Interviewer: What is the target, and where does the binder sit?

Designer: It is a carrier domain-containing protein from the Bacteroidota/Chlorobiota group, possibly just one domain of it. The binder, a nanobody, sits against a mostly helical patch with both hydrophobic and acidic side chains. Every structure and binding effect here is a computed prediction, not a measurement.

Interviewer: The target sequence is: MEKINHILADTLKIPFERTKENLGMDDVDHWDSLSHMNLIVAIEDAFGIELSGDDIAEMTTFNAIRTTISKYI

The starting nanobody is: EVQLQASGGGLVQAGGSLRLSCAASGRIGRKYVMAWFRQAPGKEREFVTAILWSANITSYTDSVKGRFTISRDNAKNTVYLEMNSLKPEDTAVYYCATVYAAYAVGLESGNVELYWGQGTQVTVSS

Numbering is sequential along each chain, with no antibody scheme. Each round changes the parent, the best design so far. What is the net effect of p.Val105Glu?

Designer: No net effect is predicted. In the binder's CDR3, Val105 rests against target Ser35. Glutamate trades that for a salt bridge with target Lys13, while binder Ala102 gains a backbone hydrogen bond to target Asn38. Gains and losses may cancel, and the parent stays.

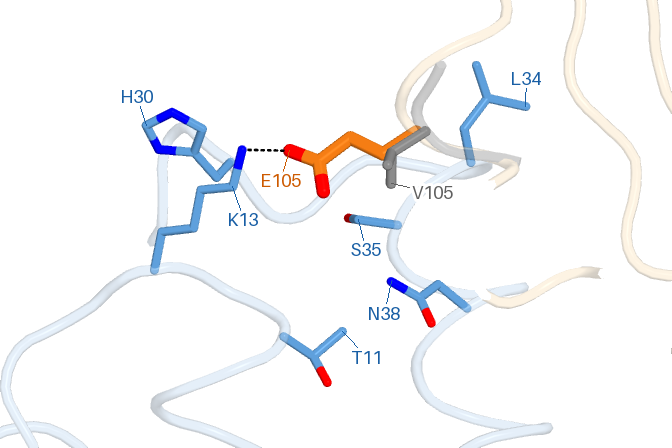
p.Val105Glu near target Lys13, Ser35 and Asn38, with the old side chain gray, the new one orange and target residues blue. In every panel, a dashed line is a polar contact in that particular model; a bond that most other predictions lack is treated as absent in the text.

Interviewer: Is p.Leu52Ser worth synthesizing for tighter binding?

Designer: No, it is predicted to bind worse. Leu52, in CDR2, packs against target Met37 and Ile40. Small, polar serine probably cannot cover that greasy surface, and the variant has no reliable pose.

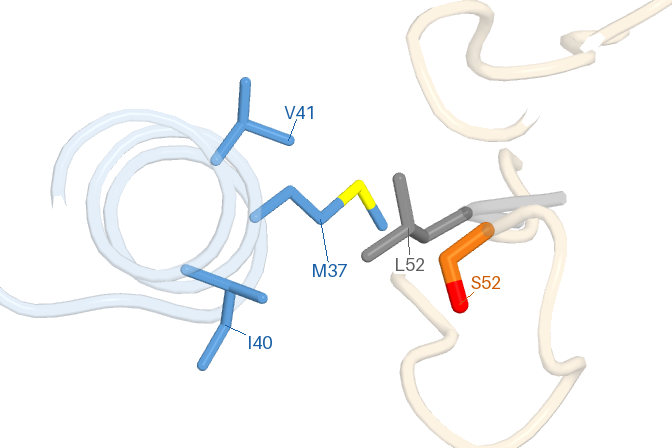
p.Leu52Ser laid onto the parent's pose, beside target Met37, Ile40 and Val41.

Interviewer: Would p.Leu52His be a gain or a loss?

Designer: A predicted loss, again with an uncertain pose. Histidine offers bulk, but its flat, polar ring seems a poor substitute for leucine against target Met37 and Ile40.

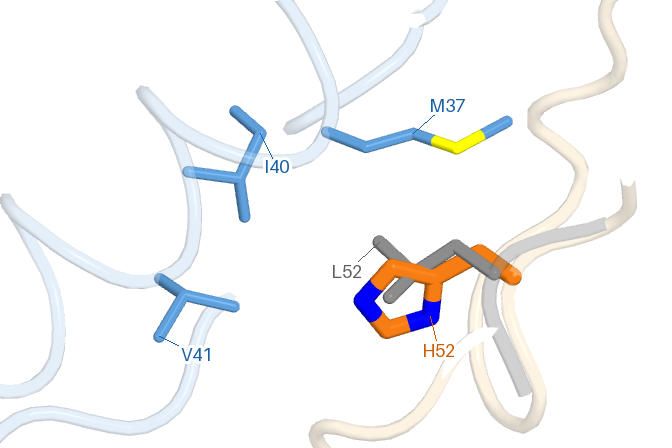
p.Leu52His beside target Met37, Ile40 and Val41.

Interviewer: What does p.Thr58Ser do to binding overall?

Designer: Essentially nothing, as modelled. This CDR2 residue hydrogen-bonds to target Ser33 through its backbone, which serine does too, so threonine's methyl group looks dispensable. Neighbouring binder Ile57 loses its contact with target His36 at no evident cost. The parent stays.

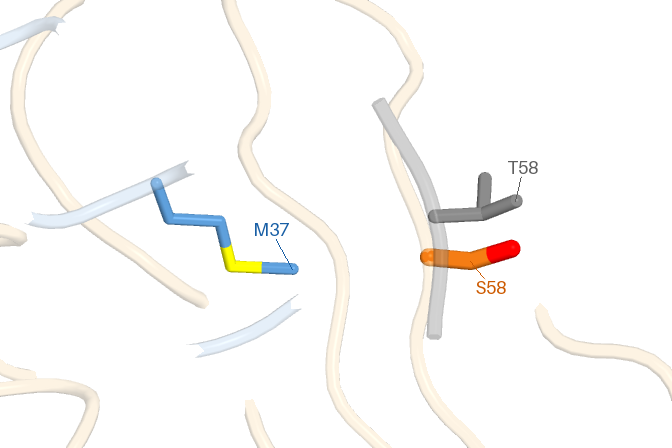
p.Thr58Ser near target Met37.

Interviewer: Is p.Ala50Ser worth making?

Designer: No, weaker binding is expected. Ala50, in CDR2, only grazes target Leu34 and Met37, and with serine the complex cannot be placed confidently. A hydroxyl may be unwelcome beside those hydrophobic residues, though such light contacts explain little.

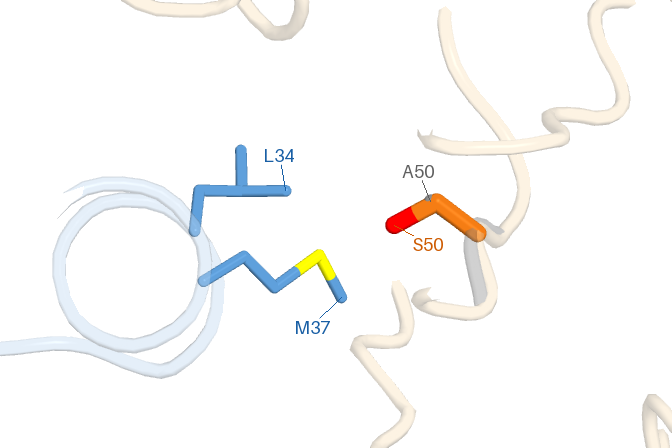
p.Ala50Ser laid onto the parent's pose, near target Leu34 and Met37.

Interviewer: And p.Ala104Leu, gain or loss?

Designer: A computed loss. Ala104, in CDR3, also just brushes target Leu34 and Met37. Leucine suits them chemically, yet no dependable pose emerges, so I suspect it is too large for the space.

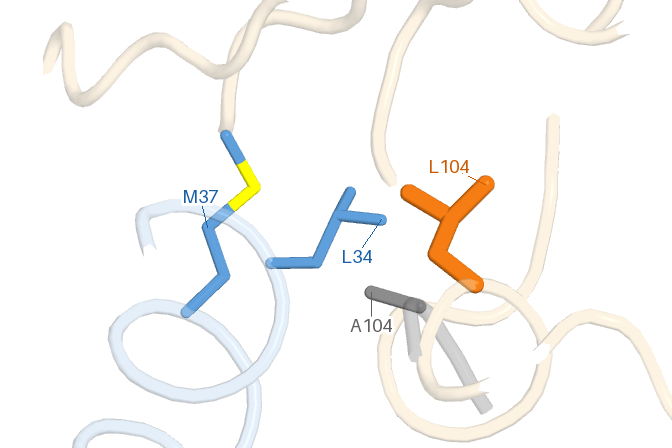
p.Ala104Leu beside target Leu34 and Met37.

Interviewer: What is the net effect of p.Ile51Trp?

Designer: A net loss in predicted binding. Ile51, in CDR2, has only a glancing contact with target Met37, which doesn't account for the result. The variant's pose is uncertain; perhaps the large indole ring disturbs the nanobody's own packing.

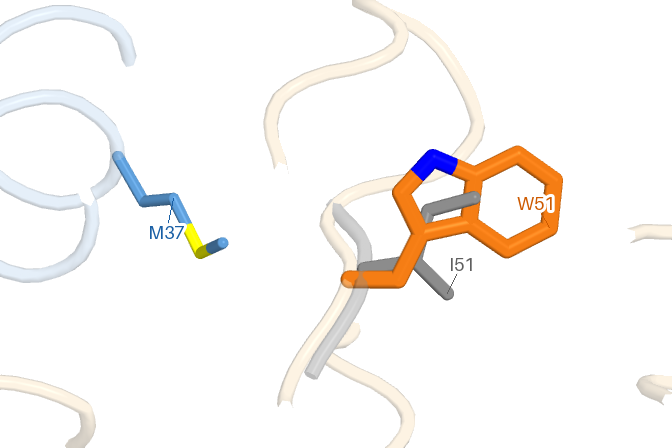
p.Ile51Trp laid onto the parent's pose, near target Met37.

Interviewer: Would p.Tyr100Gln be worth synthesizing?

Designer: Probably not; predicted binding looks unchanged. Tyr100, in CDR3, lies against target Val41 and hydrogen-bonds to Asp45, whereas glutamine holds no lasting contact with the target. The contacts don't explain why that costs so little, although binder Lys31 also engages both residues in the parent, which we keep.

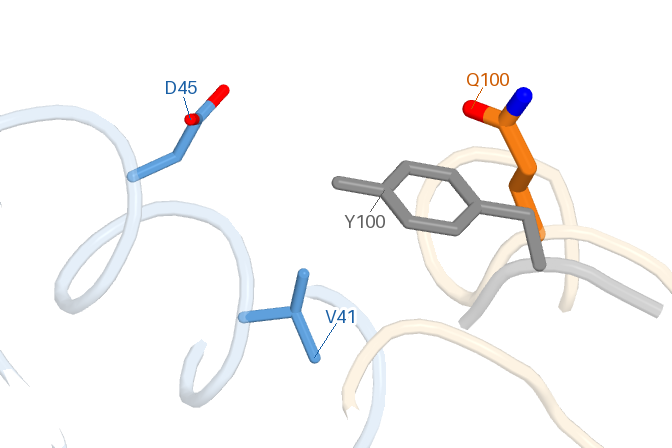
p.Tyr100Gln near target Val41 and Asp45.

Interviewer: Is p.Ala104Val a gain or a loss?

Designer: Neither, by the prediction. Valine turns alanine's light touch into packing against target Leu34 and Asn38, while binder Ile57 loses target His36. The position seems to have room for valine but not the longer leucine. With no benefit, Ala104 stays.

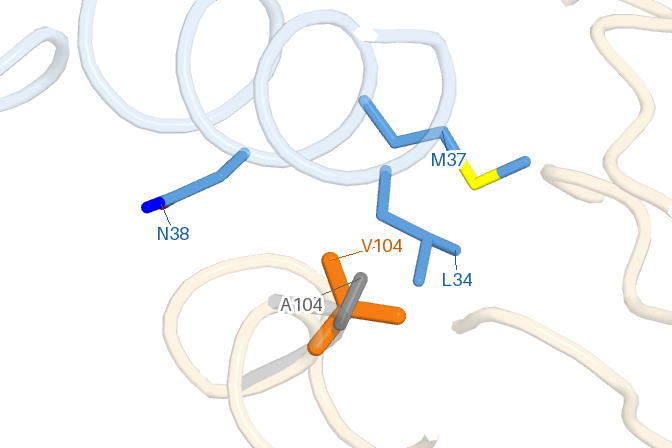
p.Ala104Val beside target Leu34, Met37 and Asn38.

Interviewer: How does p.Leu52Ala affect binding overall?

Designer: It gives a predicted net loss, with no trustworthy pose. Alanine is nonpolar but short, and probably cannot reach across target Met37 and Ile40. Taken with serine and histidine, that suggests the position needs size and hydrophobicity together.

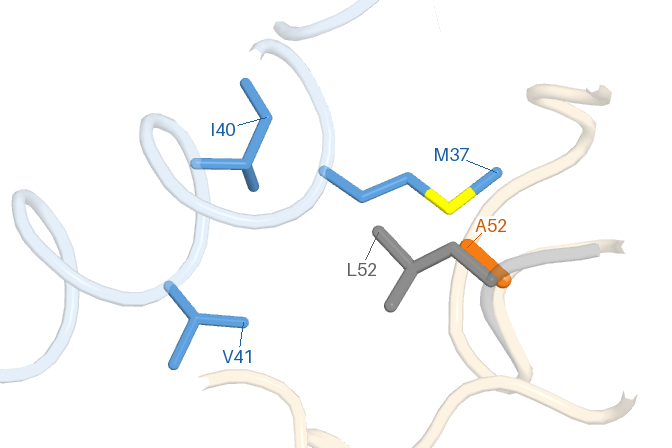
p.Leu52Ala laid onto the parent's pose, beside target Met37, Ile40 and Val41.

Interviewer: Is there a case for making p.Ser59Gly?

Designer: Probably not, as computed binding is about the same. Ser59, in CDR2, sits against target Leu34; glycine, with no side chain, merely skims target Ser33 and Met37. The serine contact apparently contributes little, and the parent stands.

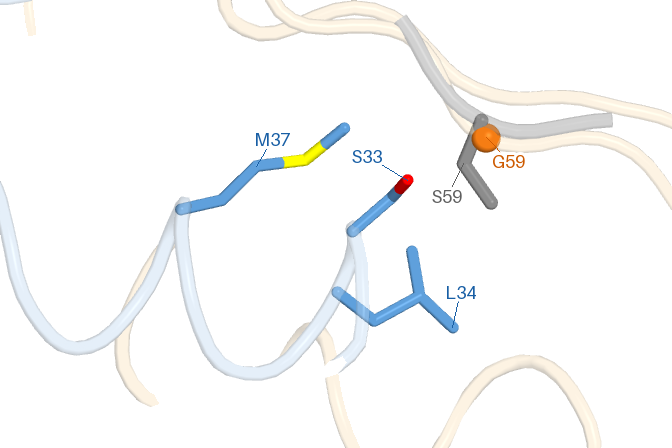
p.Ser59Gly near target Ser33, Leu34 and Met37.

Interviewer: Would p.Arg30Asp help or hurt?

Designer: It is predicted to hurt. Arg30, in CDR1, forms salt bridges with target Glu44 and Glu50, packs against Glu50 and hydrogen-bonds to the backbone of target Leu51. Aspartate is shorter and brings a negative charge to an acidic patch. It probably forfeits that network, and its pose is unresolved.

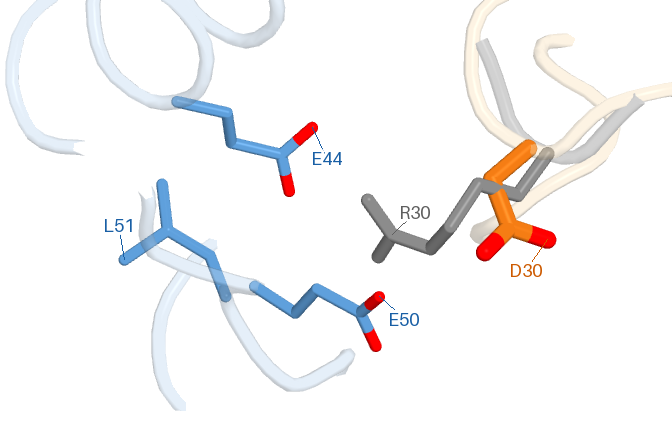
p.Arg30Asp laid onto the parent's pose, near target Glu44, Glu50 and Leu51.

Interviewer: What is the net effect of p.Ala102Arg?

Designer: A large net gain in predicted binding. Ala102, in CDR3, hardly reaches target Asn38. Arginine lies along target Val41 and Ala42 and forms a salt bridge with Asp45. The likely reason is that it matches both surfaces, with a hydrocarbon stem for the nonpolar pair and a positive tip for the acid. This variant becomes the parent.

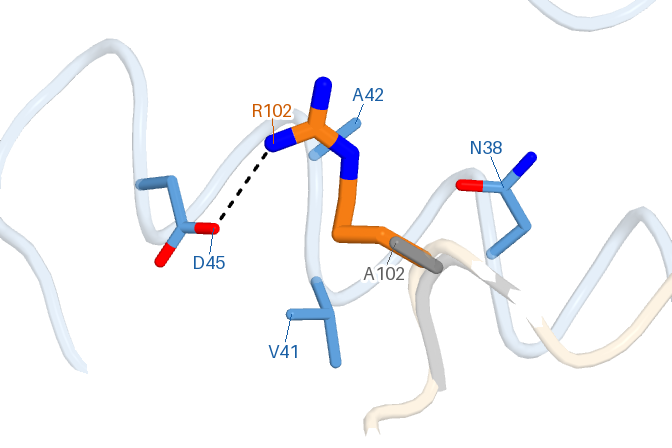
p.Ala102Arg beside target Asn38, Val41, Ala42 and Asp45.

Interviewer: On that parent, is p.Arg30Gly worth synthesizing?

Designer: No, it is predicted to bind far worse, and no convincing pose is found. Glycine has no side chain to offer target Glu44, Glu50 or Leu51. It adds no repelling charge, so losing arginine's network may be the cost it shares with aspartate. The two come from different parents, so their losses aren't directly comparable.

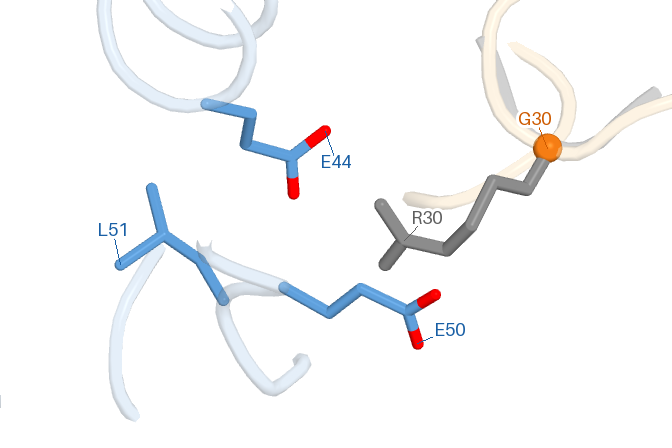
p.Arg30Gly laid onto the parent's pose, near target Glu44, Glu50 and Leu51.

Interviewer: Does p.Leu107Val count as a gain or a loss?

Designer: A modelled loss. Leu107, in CDR3, packs against target Leu34, while valine makes no consistent contact with the target. Both are hydrophobic, so the difference is probably reach: valine is one carbon shorter.

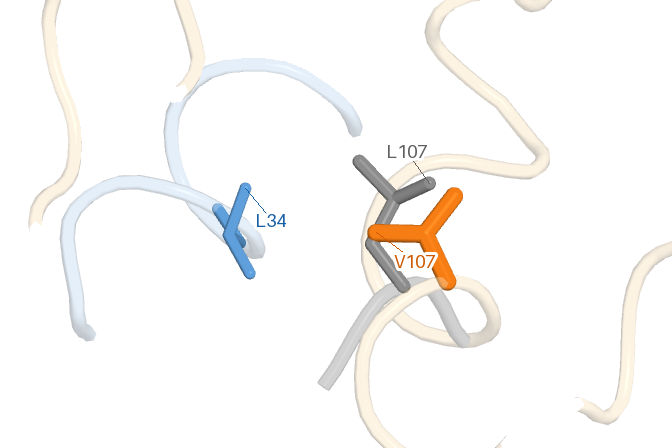
p.Leu107Val near target Leu34.

Interviewer: What does p.Arg102Lys do on balance?

Designer: It causes a large net loss in predicted binding. Lysine makes a backbone hydrogen bond to target Asn38, but gives up arginine's packing on Val41 and Ala42 and its salt bridge with Asp45. Binder Ile57 also loses target His36. Positive charge alone appears insufficient; arginine's greater reach and broad guanidinium group may be what fits. Arg102 stays.

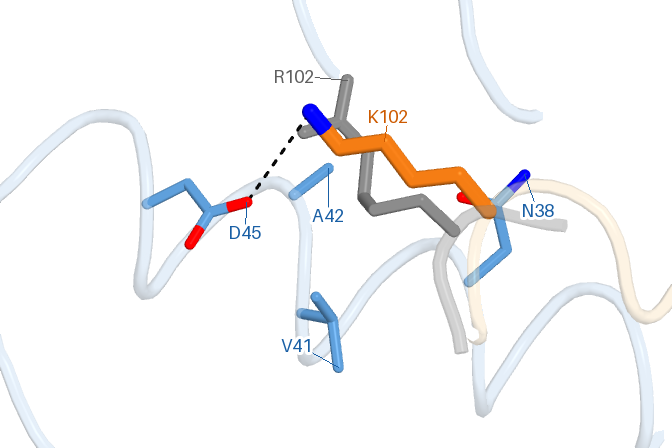
p.Arg102Lys beside target Asn38, Val41, Ala42 and Asp45.

Interviewer: With Arg102 in place, is p.Val105Glu worth making?

Designer: Yes, likely worth it: predicted binding improves. Where valine packs only on target Ser35, glutamate packs on both Leu34 and Ser35 and hydrogen-bonds to Asn38. Binder Arg102 gains a backbone hydrogen bond to target Asn38, and binder Ala104 settles against target Leu34. The same change is neutral in the first round, where it pairs with target Lys13 instead, so Arg102 may set the loop in a position that lets glutamate help. The change is kept.

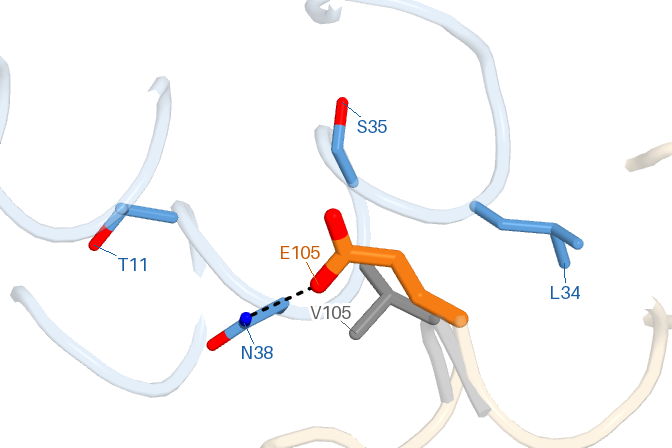
p.Val105Glu in the Arg102 parent, near target Thr11, Leu34, Ser35 and Asn38.

Interviewer: Which design comes out best overall?

Designer: The one carrying p.Ala102Arg and p.Val105Glu. It is predicted to bind far better than the starting nanobody, with a confidently modelled interface.

Its sequence is: EVQLQASGGGLVQAGGSLRLSCAASGRIGRKYVMAWFRQAPGKEREFVTAILWSANITSYTDSVKGRFTISRDNAKNTVYLEMNSLKPEDTAVYYCATVYARYAEGLESGNVELYWGQGTQVTVSS

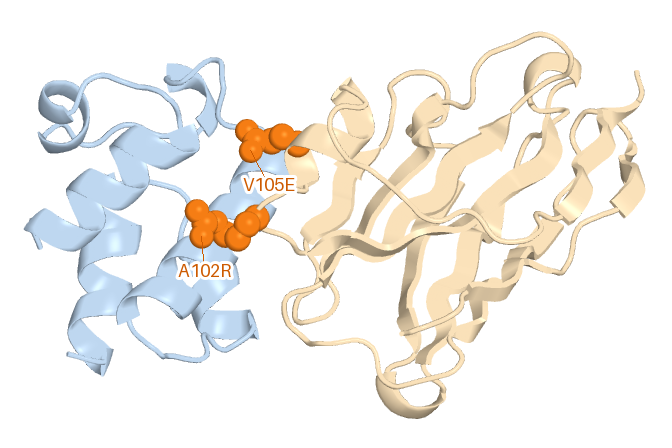
The final complex, with the target pale blue, the binder pale orange and the side chains that differ from the start as orange spheres.

Interviewer: So what does this target want from a binder?

Designer: The predictions favor arginines at its acidic residues: binder Arg30 against target Glu44 and Glu50, and binder Arg102 across target Val41 and Ala42 to Asp45. Once Arg102 is present, they favor glutamate at binder position 105, hydrogen-bonding to target Asn38.

Around target Leu34 and Met37, they favor hydrophobic side chains of the right size. That means leucine at binder position 52, alanine at 50, and alanine or valine at 104. Leucine also beats valine at 107, although its contact with target Leu34 is not evident in the final model. Binder positions 58, 59 and 100 tolerate the one substitution tried at each.

The predictions argue against aspartate or glycine at binder position 30, lysine at 102, a small or polar residue at 52, serine at 50, and oversized side chains at 51 or 104.